Designing a minibinder against YceD

The target is the bacterial large ribosomal RNA subunit accumulation protein YceD.

Target sequence: MSGSLHAWYSLGDLESLADRGVTLRGELDIGSLTRLRDLLHSDAGSVSATLEFGQRGDGWLGTKLDYRAAVDLVCQRCLEPFRHELADSVNVVMADAAALPATTPEGFEPFELADGRLKPAELIEDELIVAIPLVPKHERAEDCGSLARIAGQAHRP

Starting binder: NRRRKFRRKYVEFIIELIKAKRELLEELKADPSLTPEEIEEEIFRFVREKQREFLAELRKEAQ

All structures and binding outcomes here are computed predictions, not laboratory measurements.

Problem: The starting binder is the first parent, the design to beat. Its P36 grazes target R77, and its I43 rests against target Q76. What do P36V and I43H do?

Solution: They are predicted to weaken binding, so the parent stays. V36 meets target R77 and H43 hydrogen-bonds to Q76, but binder I18 loses target L134. That hydrophobic loss may outweigh the gains.

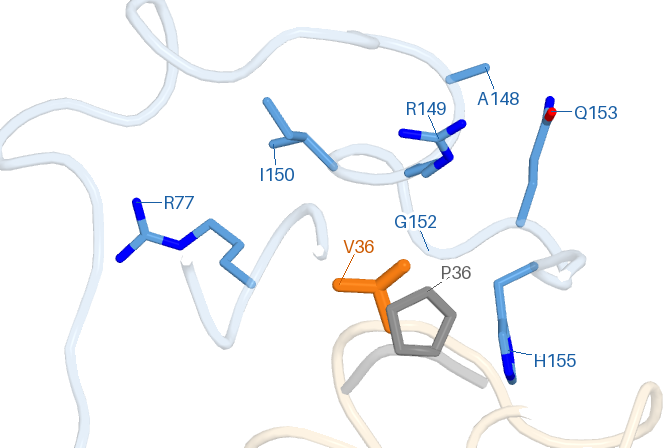
P36V near target R77, with the old side chain gray, the new one orange and target residues blue. Here and below, any dashes link polar atoms that lie close in one sampled model; the text counts only contacts that most of the models share.

Problem: Binder I15 touches target L39 and I129, E40 forms a salt bridge with target K137, and I43 meets target Q76. What about I15S, E40Y and I43Y?

Solution: This variant is predicted to bind far worse. The tyrosines find contacts around target L79, but the pose shifts, the salt bridge disappears and S15 hardly reaches target L39. Losing both hydrophobic bulk and a charge pair is the likely cost.

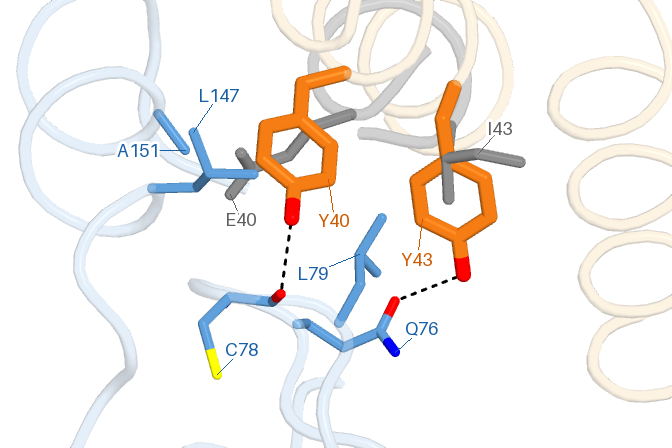
E40Y and I43Y near target Q76, C78 and L79, with the old binder laid onto the new pose.

Problem: Binder R4 skims target L100 and P110, while E26 has no stable partner. Do R4K and E26D matter?

Solution: They are predicted to be neutral and are not kept. K4 settles against target L100, and D26 stays free. Both replacements preserve charge, which may explain the tie.

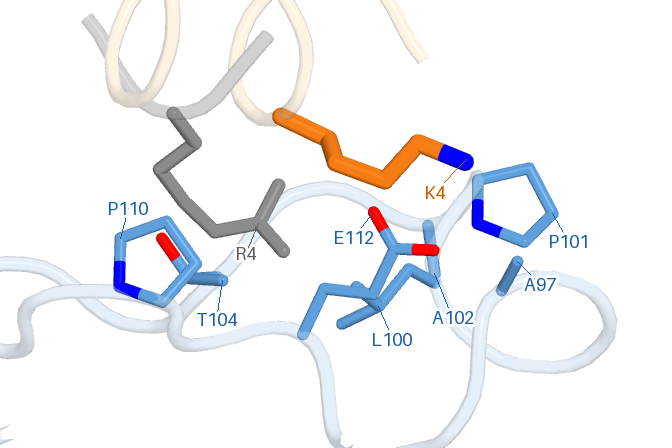
R4K near target L100 and P110.

Problem: Binder R7 pairs with target E127 and touches V130, I18 sits among target L39, I132 and L134, and E26 is free. How do R7L, I18F and E26V fare?

Solution: The modelled interaction is about as strong, and the parent stays. L7 meets target F111, perhaps offsetting the lost salt bridge, while F18 keeps the same hydrophobic neighbors.

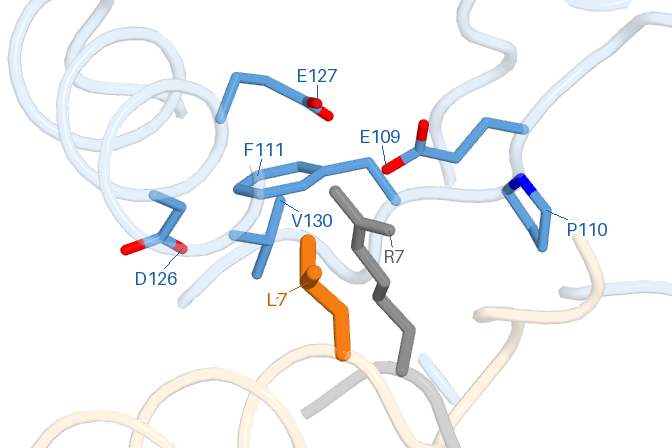
R7L near target F111, E127 and V130.

Problem: Binder K21 and R22 hydrogen-bond to the target backbone at L134 and D38, respectively. What follows from K21R and R22H?

Solution: The modelled interface improves, and this variant becomes the parent. R21 keeps the backbone bond and adds target Q76 and P136, while H22 leans on target L39. Binder Q51 also gains target L134. Arginine's broad, flat tip may suit this site, though neither replacement is tested alone.

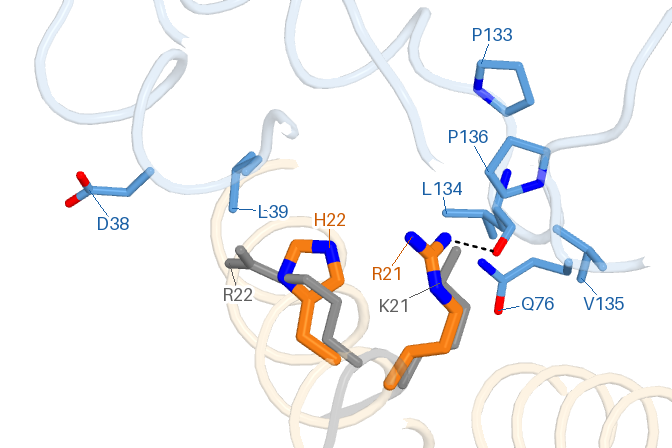
K21R and R22H near target D38, L39, Q76, L134 and P136.

Problem: In the binder's second helix, P36 has no lasting contact and I43 touches target Q76. What happens with P36M and I43Y?

Solution: Predicted binding weakens sharply. M36 reaches target Q76 and L79, and Y43 meets target V135, but binder I14 and I18 both lose target L134. The larger side chains may dislodge the first helix.

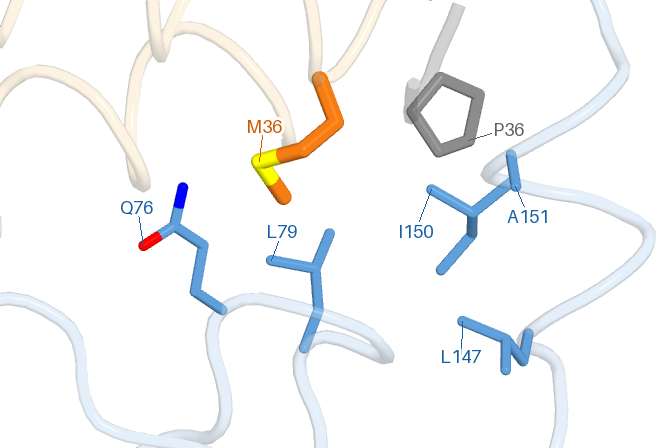
P36M near target Q76 and L79.

Problem: Binder R4 brushes target L100, while R21 touches target Q76 and P136 and bonds to the L134 backbone. What do R4I and R21W bring?

Solution: The modelled interaction gets weaker. I4 nestles among target W60, L100, P110 and E112. W21 retains Q76 and P136 but gives up the backbone bond, a plausible cause of the decline.

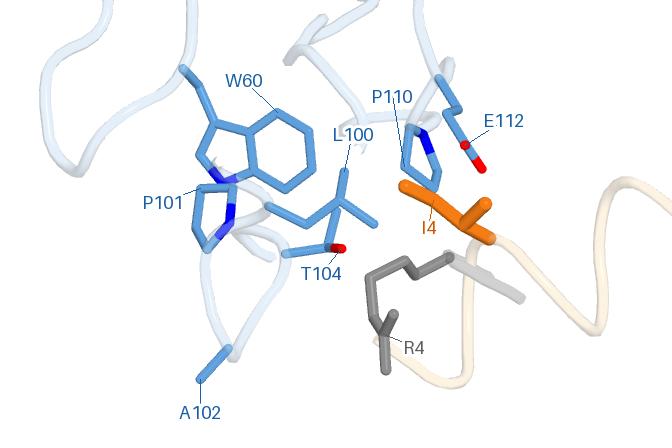
R4I near target W60, L100, P110 and E112.

Problem: Binder K19 lies against target L39, and R21 bonds to the backbone of target L134. How about K19E and R21I?

Solution: The pair is predicted to be strongly deleterious. E19 scarcely reaches L39, and I21 touches L134 without the hydrogen bond or the contacts with target Q76 and P136. This again suggests that position 21 needs a long hydrogen-bond donor, though K19E may contribute.

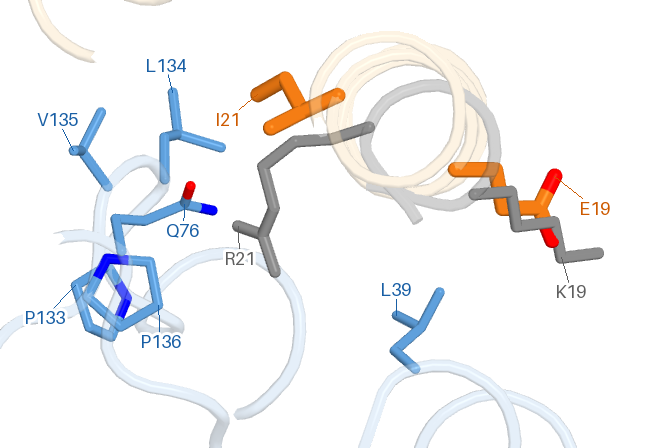
R21I and K19E near target L39, Q76 and L134.

Problem: Binder R7 pairs with target E109 and E127, I18 contacts target L39, I132 and L134, and E40 pairs with target R77 and K137. What comes of R7H, I18L and E40K?

Solution: The modelled interface deteriorates. L18 keeps its neighbors, but both sets of salt bridges vanish. Since R7 was replaced earlier without a net penalty, the charge reversal at 40 is the likelier cause.

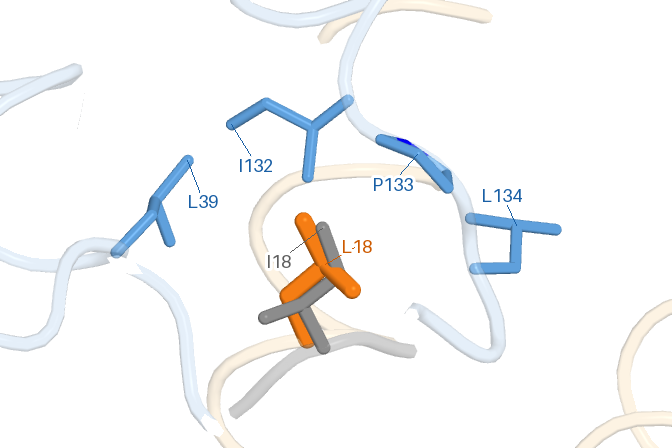
I18L near target L39, I132 and L134.

Problem: Binder R8 forms a salt bridge with target E112, and E41 grazes target R156. Do R8K and E41Q make a difference?

Solution: Predicted binding is essentially unchanged, so neither is kept. K8 only brushes E112, and Q41 has no regular partner, suggesting that the old contacts contribute little.

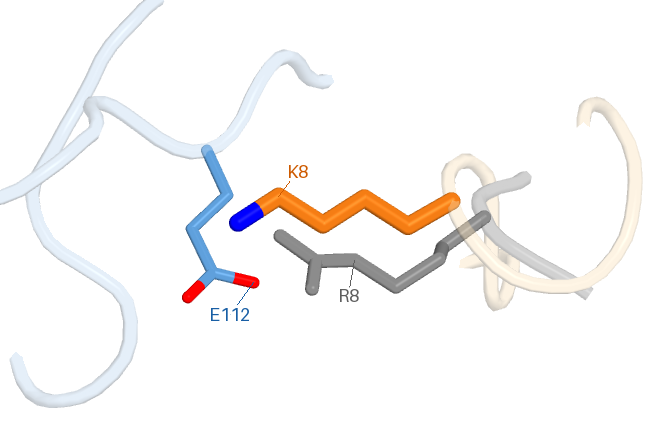
R8K beside target E112.

Problem: Binder K29 rests on target L79, and E40 pairs with target R77 and K137. What do K29M and E40R do?

Solution: The variant is predicted to bind worse. M29 hardly reaches L79. R40 touches target Q76 and bonds to the R77 backbone, but that probably cannot repay swapping salt bridges for like charges.

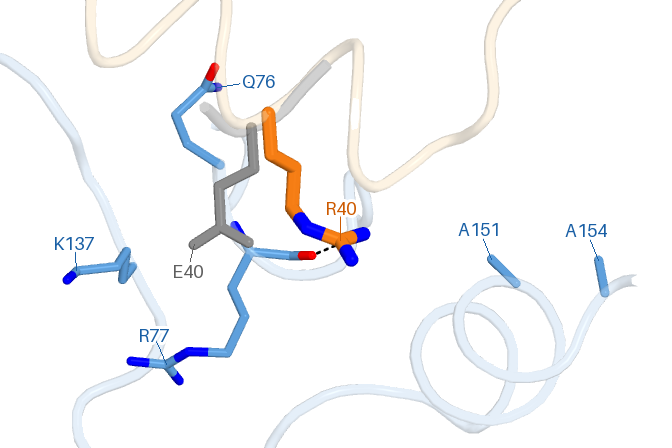
E40R near target Q76, R77 and K137.

Problem: Binder I15 contacts target L39 and I129, and E37 touches target A151. How do I15L and E37W fare?

Solution: They are predicted to weaken binding. L15 keeps both partners and adds target R35, while W37 moves to target H155. These contacts do not explain the decline.

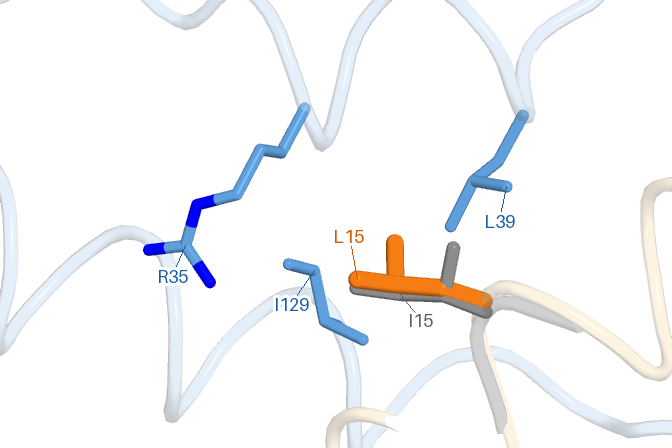
I15L near target R35, L39 and I129.

Problem: Binder R3 pairs with target E109 and touches P110, while E40 pairs with target R77 and K137. What if R3E and E40K reverse both charges?

Solution: The modelled interaction gets weaker. E3 loses its partners, K40 only skims target Q76, and binder R21 and I43 both lose Q76. Each new charge probably clashes with its local patch.

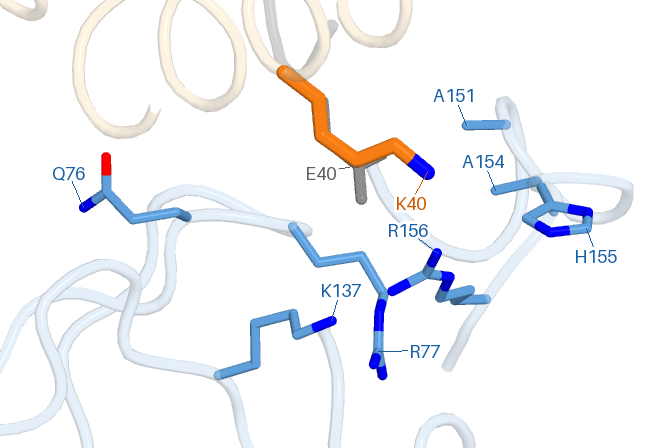
E40K near target Q76, R77 and K137.

Problem: Binder R4 grazes target L100, R8 pairs with target E112, and I15 touches target L39 and I129. What about R4H, R8K and I15V?

Solution: The set is predicted to be neutral and is dropped. H4 meets target L100 and P110, and K8 loses the salt bridge. V15 keeps both partners, so a smaller branched hydrophobe seems sufficient.

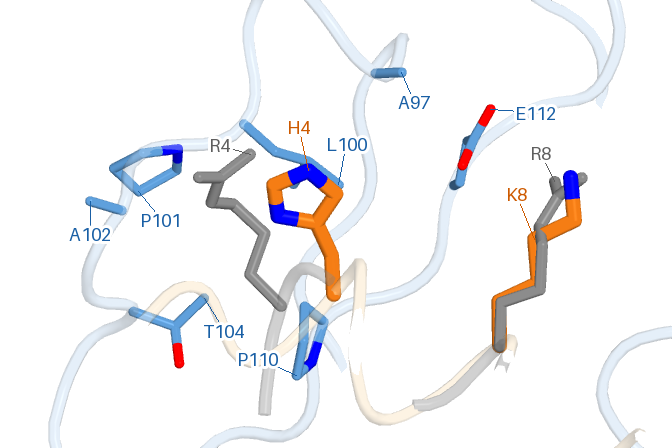
R4H and R8K near target L100, P110 and E112.

Problem: Binder P36 lacks a stable partner, and E41 brushes target R156. What follows from P36K and E41A?

Solution: The modelled interface holds level, and the parent stays. K36 hydrogen-bonds to the backbone of target C78, while binder L25 loses target L79. The gain and loss may cancel.

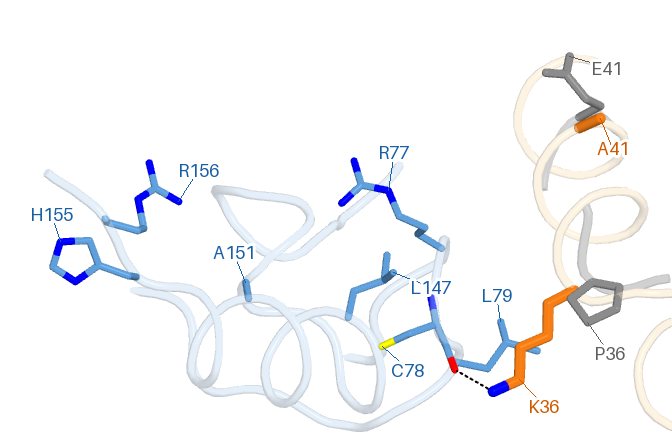
P36K and E41A near target C78 and R156.

Problem: Binder R8 pairs with target E112, and P36 remains unengaged. What happens when R8K accompanies P36K?

Solution: This variant is predicted to bind about as well and is not kept. K36 again bonds to target C78, but K8 loses E112 and binder E40 loses its salt bridge to target R77. The new bond appears too modest to tip the balance.

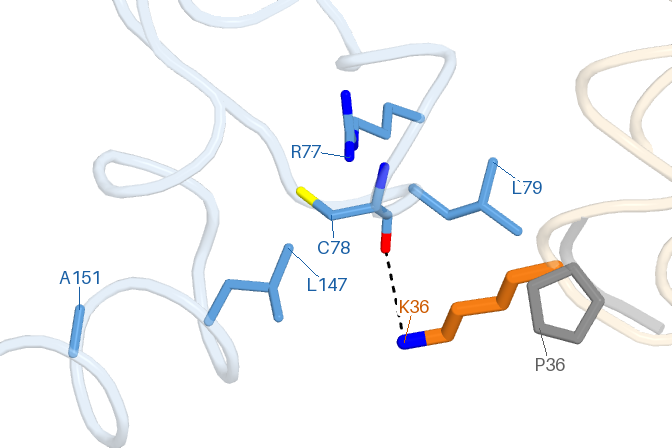
P36K near target R77 and C78.

Problem: Binder R4 skims target L100, while P36 and F44 make no lasting contacts. What do R4L, P36K and F44I bring?

Solution: They are predicted to strengthen binding, giving a new parent. L4 fits among target L100, P110, F111 and E112, K36 bonds to target C78, and I44 reaches target V135. Because P36K appeared in two ties, the added hydrophobic contacts are the likelier source, though neither is isolated.

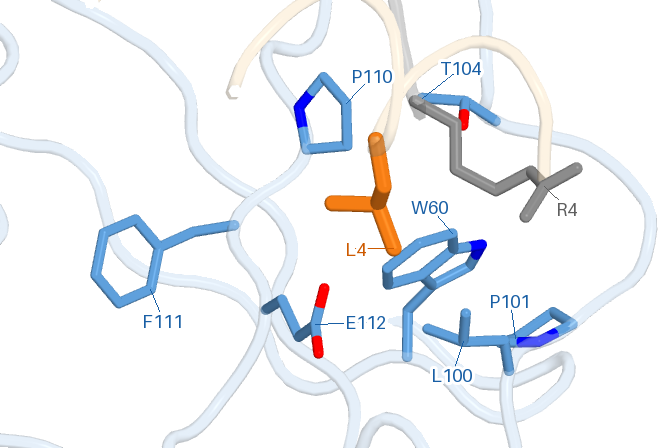
R4L near target L100, P110, F111 and E112.

Problem: Binder R8 pairs with target E112, I14 touches target I129 and L134, and V47 meets target L134 and V135. How do R8E, I14V and V47A fare?

Solution: The modelled interaction stays about the same, and the parent stands. V14 keeps its partners, but E8 faces a like charge, A47 only grazes V135, and binder I18 and I44 lose target L134 and V135, respectively. The contacts leave this tolerance unexplained.

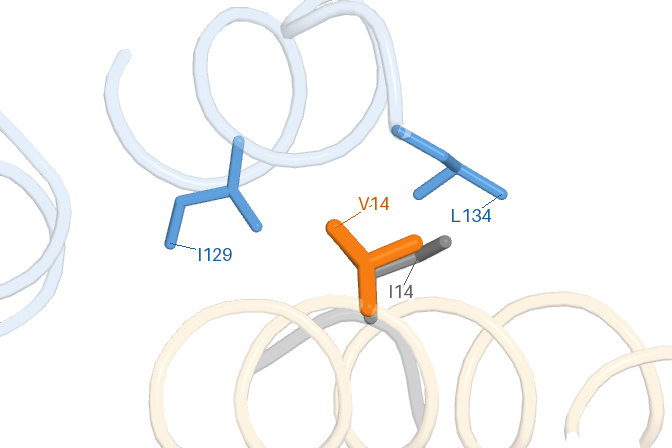
I14V near target I129 and L134.

The best design carries R4L, K21R, R22H, P36K and F44I. It is predicted to bind better than the start, with a confidently modelled interface.

Final binder: NRRLKFRRKYVEFIIELIKARHELLEELKADPSLTKEEIEEEIIRFVREKQREFLAELRKEAQ

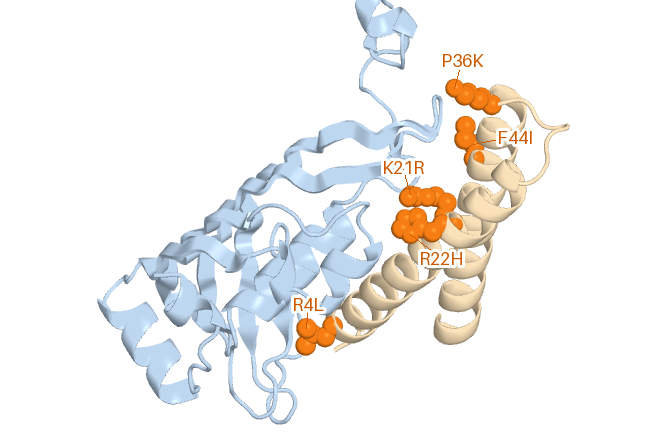
The final complex, with the target pale blue, the binder pale orange and side chains that differ from the start as orange spheres.

The predictions favor a hydrophobic stripe on the binder's first helix, with positions 14, 15, 17 and 18 covering target L39, I129, I132 and L134. Size has some latitude, since valine at 14 or 15 and phenylalanine at 18 appear in neutral variants. Leucine at 4, beside target L100 and P110, and isoleucine at 44, against target V135, extend the nonpolar contact.

Among polar residues, the models favor arginine at binder position 21, bonding to the backbone of target L134, together with histidine at 22, and glutamate at 40 facing target K137. The binder's R3 and R7 complement the acidic patch at target E109 and E127, although the salt bridges from 7 and especially 8 look dispensable.

The predictions argue against removing the acid at binder position 40 or the hydrogen-bond donor at 21, and against aromatic rings at 43, serine at 15, or acids at 3 and 19. Each of these replacements came with others, so the individual warnings remain inferences.